Q: The target is an AIG2-like family protein from Symmachiella: MQIFAYGSNMHTARLRARVSSAVPVGVGVVAQRRFVFHKRGLDGSGKADAFFTGAAEDRVWGVLFEIAAADKPVLDEFESVGVGYDDLTVEVELASGTMTEAVIYAARAEMLDVRLKPFCWYREFVLQGGRQHGLPADYLTDLSQFDVIRDADALRRQENWRLSGITNC

The starting design is a 79-residue minibinder: MKLTKEQAQKALIRVLKKLSPQSLYKEEIDKFIKKFEKSIKNGEKYKITKREKKVIERLFSFLDSEEIMIRAIELGFNE

Where does it sit?

A: Its first helix lies against target Glu77 and Phe78, and its third meets target Asp153 and Arg156. Binder Asp64 hydrogen-bonds to target Ser8 and Tyr122, while binder Glu67 forms a salt bridge with target Lys39. All structures and binding effects here are computed, not measured.

Q: Each trial alters the parent, the best design so far. What do L24F, D64T and I70L do?

A: They are predicted to impair binding. Binder positions 24 and 70 keep their packing, but Thr64 trades hydrogen bonds with target Ser8 and Tyr122 for others with Arg18, Phe78 and Glu79, possibly a poorer anchor for the loop.

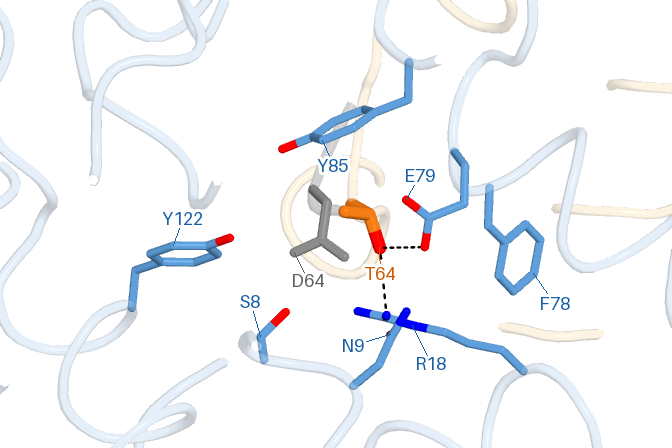
D64T is shown with the old side chain gray, the new one orange, and target residues including Ser8, Glu79 and Tyr122 blue. In every panel, a dashed line is a polar contact in that particular model; the text counts only contacts that most of the models share.

Q: And K18E, E66L and I68L?

A: Predicted binding is reduced. The binder shifts, its residues 18 and 19 leave target Phe78, and its Arg14 loses a salt bridge to target Glu77.

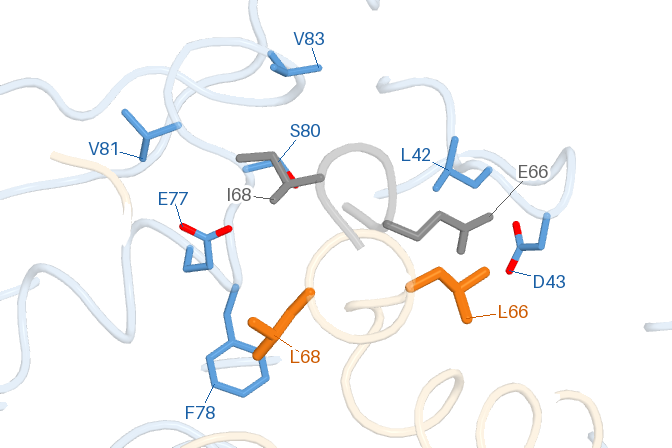
E66L and I68L are shown with target Leu42, Glu77 and Phe78.

Q: What about R58N, L63S and E66D?

A: Predicted binding is essentially unchanged, so the parent stays. Binder Asn58 replaces a salt bridge to target Asp153 with a hydrogen bond, while binder Lys54 takes over the bridge, perhaps compensating. The shorter acid at 66 keeps the same contacts.

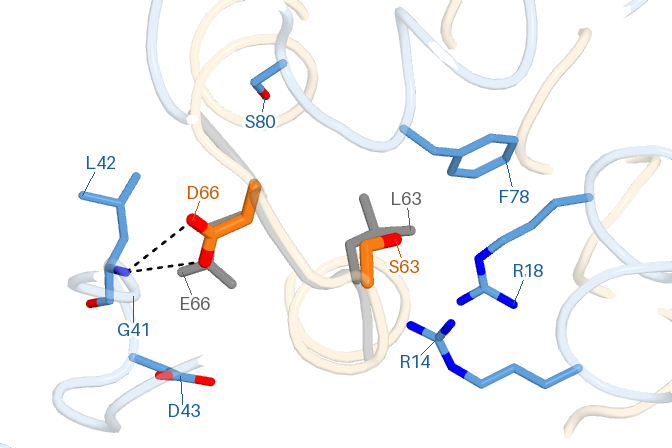
E66D and L63S appear with target Leu42, Asp43 and Phe78.

Q: How do N42K, E66P and I68L fare?

A: Predicted affinity is much higher, and this becomes the parent. Binder Pro66 still rests on target Leu42 but removes a negative charge beside target Asp43, and proline may also steady the start of its helix. Binder Leu68 exchanges target Val83 for Glu77, while binder Lys42 makes no lasting contact. Their separate contributions are unknown.

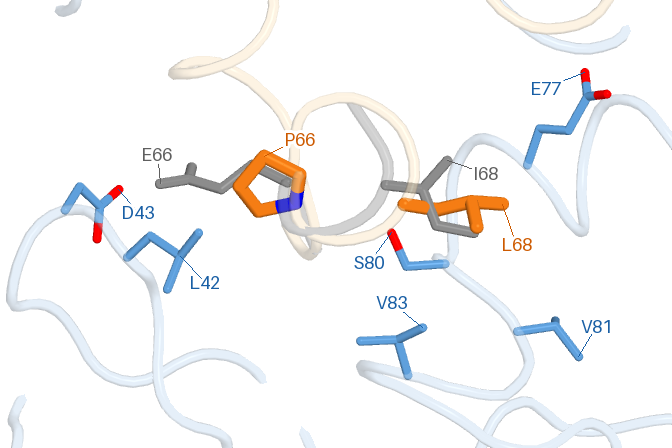
I68L and E66P appear with target Leu42, Asp43 and Glu77.

Q: What follows from F62R, L63A and S65Y?

A: They are predicted to destabilize the complex greatly. Binder Arg62 gains a salt bridge to target Glu159, but binder Tyr65 loses serine's hydrogen bonds to target Lys39, Glu79 and Ser80. The ring may be too bulky for this loop.

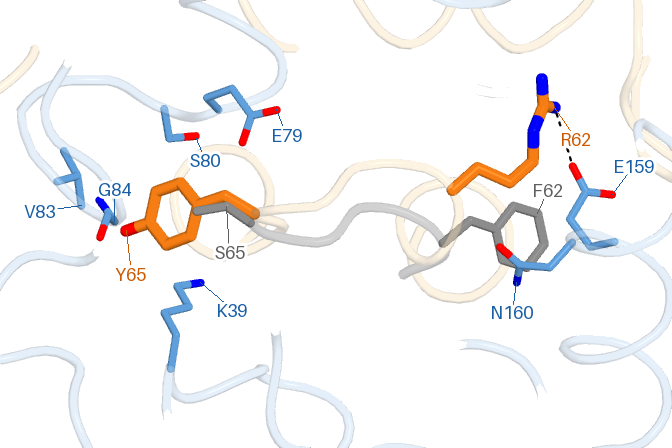
S65Y and F62R are drawn with target Lys39, Ser80 and Glu159.

Q: And Y25L, S61L and D64G?

A: This variant is predicted to bind far worse. Both leucines add packing, but glycine gives up binder Asp64's hydrogen bonds to target Ser8 and Tyr122 and its salt bridge to target Arg14, probably the greater loss.

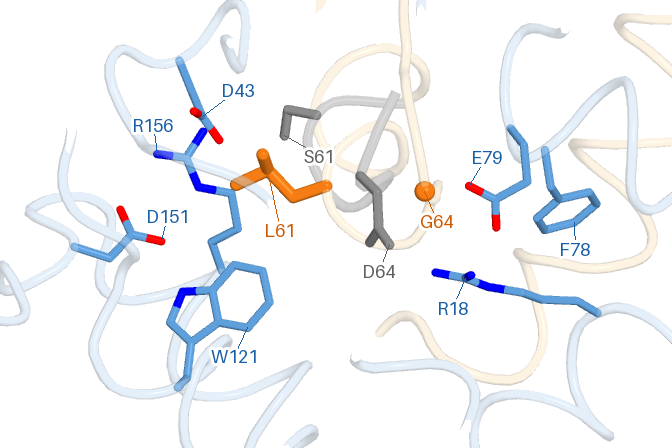
D64G and S61L are shown with target Asp43, Phe78 and Arg156.

Q: What happens with R14H, L24N and F62V?

A: Predicted affinity is much lower. Binder His14 holds target Glu77 by a hydrogen bond instead of a salt bridge, and binder Asn24 swaps packing for polar contacts. Binder Val62 touches target Asn160 rather than Arg156 and Glu159.

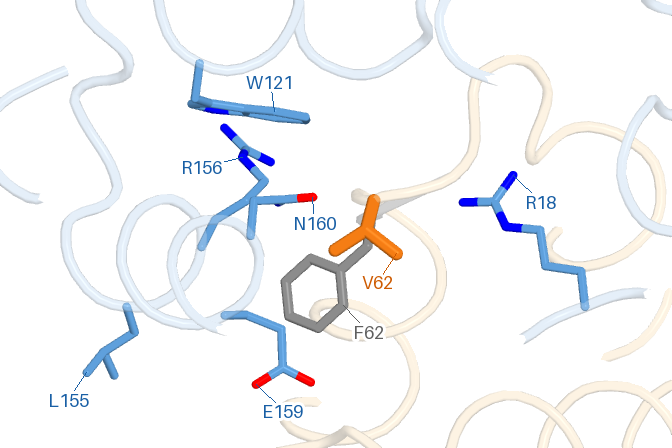
F62V appears with target Arg156, Glu159 and Asn160.

Q: How about Q22Y, S65Y and E67N?

A: Predicted binding is sharply reduced. No reliable placement emerges, so contacts cannot explain it, although the parent's Ser65 and Glu67 both engage target Lys39.

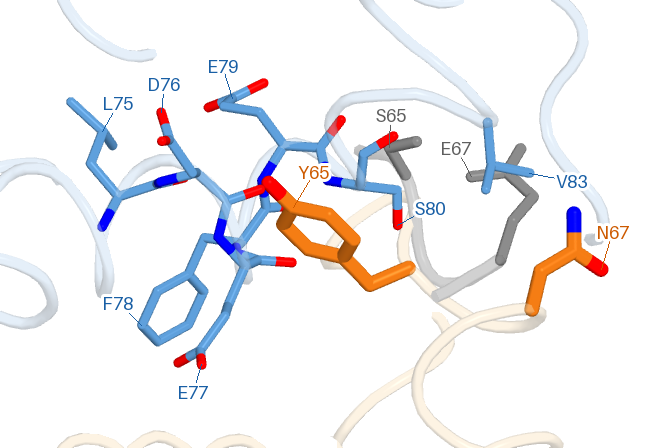
S65Y and E67N are laid onto the parent's pose near target Glu79, Ser80 and Val83.

Q: What do R14Q, P66R and R71W give?

A: They are predicted to impair binding severely. Binder Gln14 loses the bridge to target Glu77, and binder Trp71 leaves target Val83. The binder also moves, taking its Lys18 and Leu19 off target Phe78.

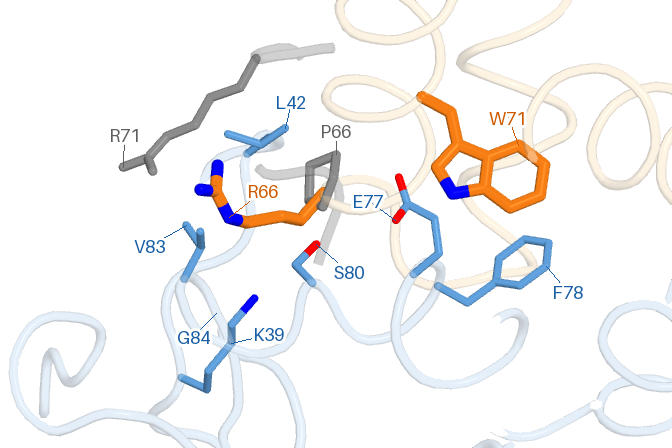
P66R and R71W are drawn with target Leu42, Glu77 and Val83.

Q: And R14H, F62Y and D64R?

A: The design is predicted to bind worse. Binder Arg64 pairs with target Glu79, relieving a like-charge approach, but forfeits aspartate's polar bonds to target Ser8, Arg14 and Tyr122. Binder His14 only grazes target Glu77, while the ring at 62 packs as before.

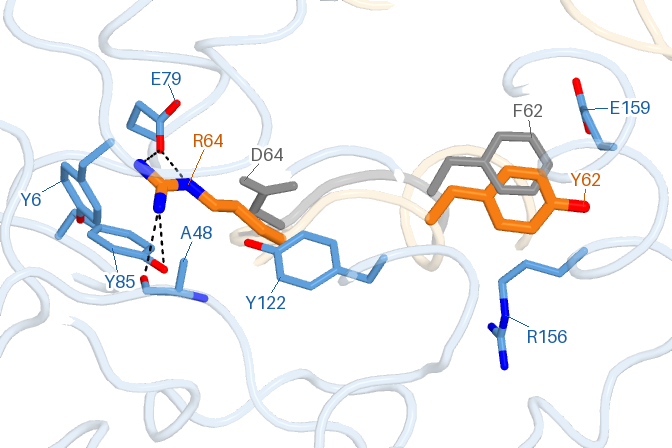
D64R and F62Y appear with target Glu79, Tyr122 and Arg156.

Q: What about R14K with Q22L?

A: Predicted affinity is lower. Binder Lys14 keeps the bridge to target Glu77, and binder Leu22 still meets target Arg162 and Leu163. Some packing changes elsewhere, but the contacts offer no clear explanation.

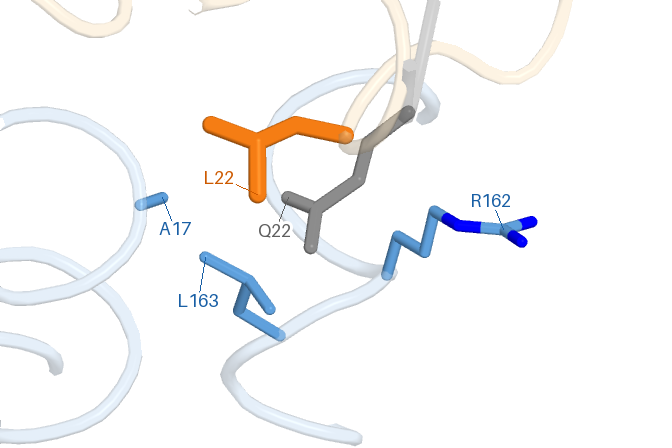
Q22L is shown with target Ala17, Arg162 and Leu163.

Q: And R14Q, Q22S and S61P?

A: They are predicted to destabilize the complex strongly. The pose is too uncertain to interpret. In principle, glutamine lacks the charge that pairs with target Glu77, and proline could distort the binder's third helix.

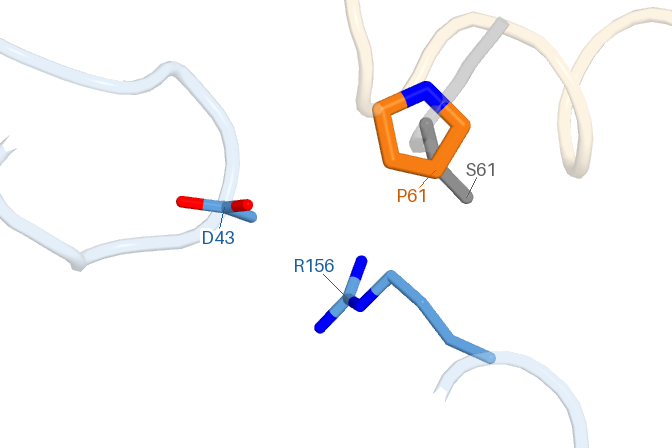
S61P is overlaid on the parent's pose beside target Asp43 and Arg156.

Q: How does Q22H with E67V do?

A: Predicted binding is greatly reduced. Binder Val67 still touches target Val83 but loses Met111 and the salt bridge to Lys39, suggesting that a small hydrophobic group cannot stand in for glutamate. Binder His22 also leaves target Leu163.

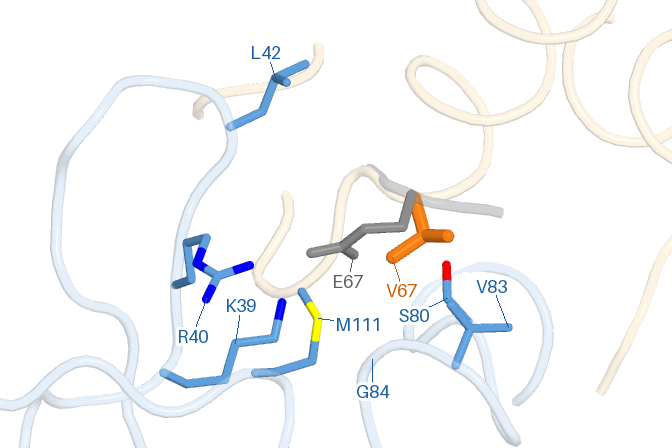
E67V is drawn with target Lys39, Val83 and Met111.

Q: What about A11I and F62Q?

A: They are predicted to improve binding, and both carry forward. Binder Ile11 packs against target Glu77, which alanine scarcely reaches. Binder Gln62 stays against target Arg156 and adds a hydrogen bond to Asn160, plausibly suiting this polar patch. Either replacement, or both, could be responsible.

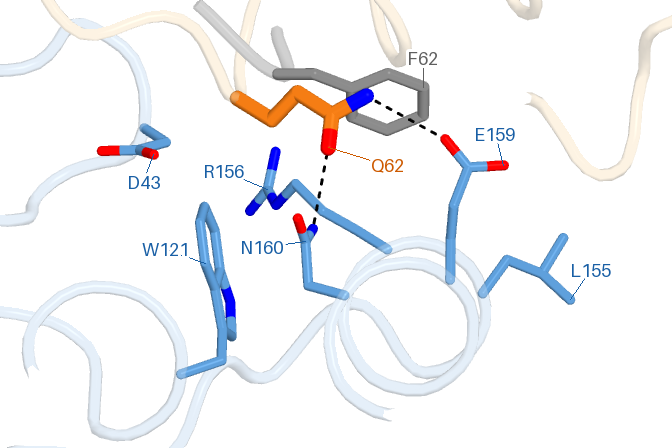
F62Q appears with target Trp121, Arg156 and Asn160.

Q: What comes of R14P, S23N and D64Y?

A: Predicted affinity is far lower, with no dependable pose to inspect. The replaced residues bond to target Glu77, Glu159 and Tyr122 in the parent, so several anchors may fail together.

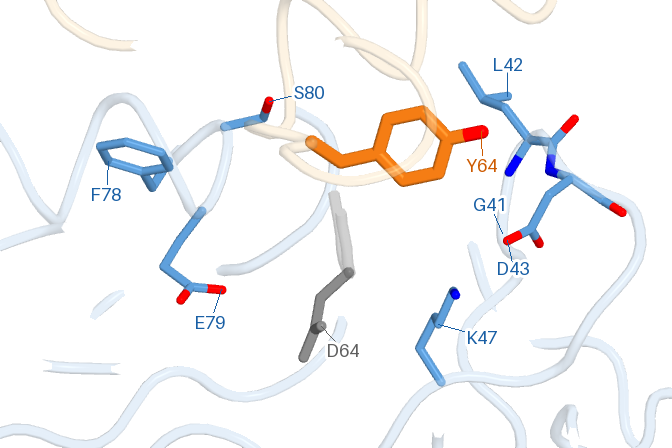
D64Y is laid onto the parent's pose near target Lys47, Phe78 and Glu79.

Q: And Y25W, Q62F and E67H?

A: This combination is predicted to bind much worse. Binder Trp25 adds packing against target Glu159, but the other replacements remove the hydrogen bond to target Asn160 and the salt bridge to target Lys39.

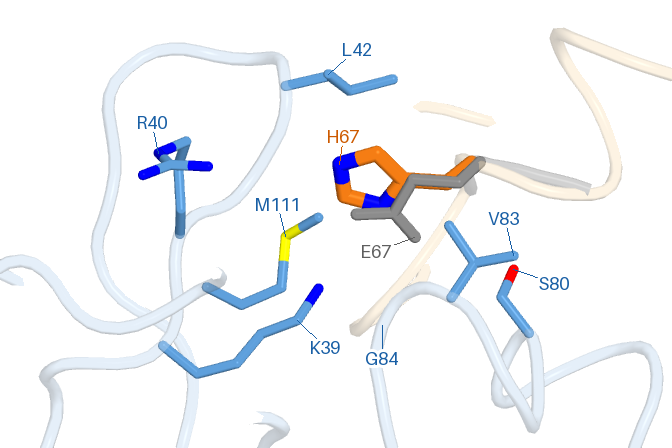
E67H is shown with target Lys39, Leu42 and Met111.

Q: How about Q22N, S65A and E67P?

A: They are predicted to impair binding heavily. Binder Pro67 merely brushes target Ser80, abandoning Lys39, Val83 and Met111. Binder Ala65 loses a hydrogen bond to the backbone of target Glu79, and binder Asn22 no longer reaches target Leu163.

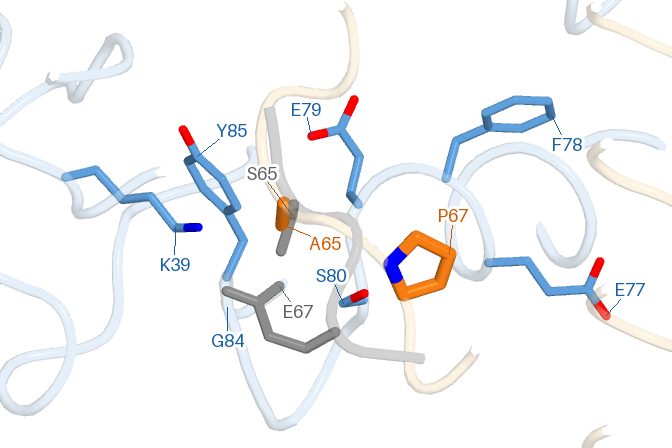
S65A and E67P appear with target Lys39, Glu79 and Ser80.

Q: What do V15I, Y25E and I29L do?

A: Predicted binding is improved, making this the parent. Binder Ile15 and Glu25 keep their respective partners, target Phe78 and Leu155, while binder Leu29 has no persistent contact. Binder Arg58 switches its salt bridge from target Asp153 to Glu159, perhaps offsetting the new acid near that glutamate. The contacts do not single out a cause.

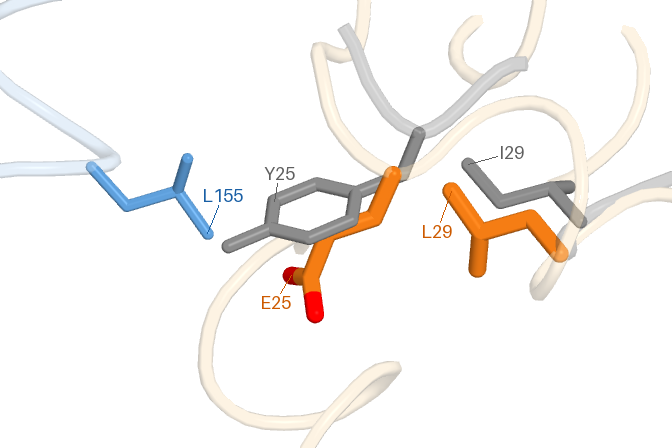
Y25E and I29L are drawn with target Leu155.

Q: Which design is best overall?

A: That one, which is predicted to bind far better than the start. It carries A11I, V15I, Y25E, I29L, N42K, F62Q, E66P and I68L: MKLTKEQAQKILIRILKKLSPQSLEKEELDKFIKKFEKSIKKGEKYKITKREKKVIERLFSQLDSPELMIRAIELGFNE

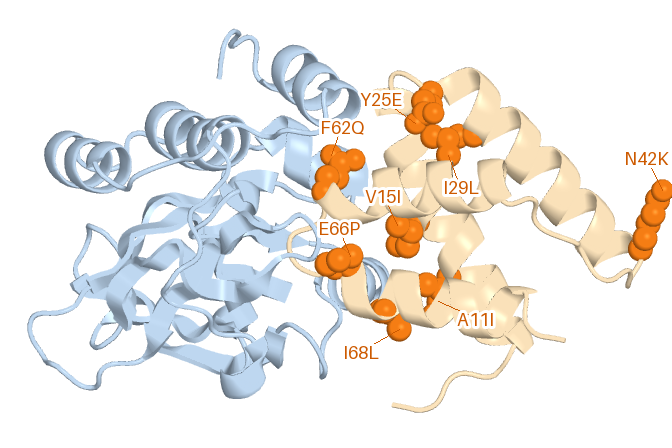
The final complex shows the target pale blue, the binder pale orange, and side chains that differ from the start as orange spheres.

Q: What does this target want from a binder?

A: Every trial combines replacements, so these preferences are inferences. The predictions favor a polar anchor, with binder Asp64 bonding to target Arg14 and Tyr122, a small serine at 65 bonding to the target backbone, and Glu67 pairing with target Lys39. Around it, they favor glutamine at binder position 62, uncharged proline at 66 near target Asp43, and leucine at 68.

On the binder's first helix, they favor aliphatic side chains at 11, 15 and 19 against target Glu77 and Phe78, arginine at 14 for the salt bridge, and glutamine at 22 beside target Leu163.

They argue against pulling that helix off target Phe78, or trading the polar anchors for extra packing. Every variant replacing binder Arg14, Gln22, Asp64, Ser65 or Glu67 is predicted to bind worse.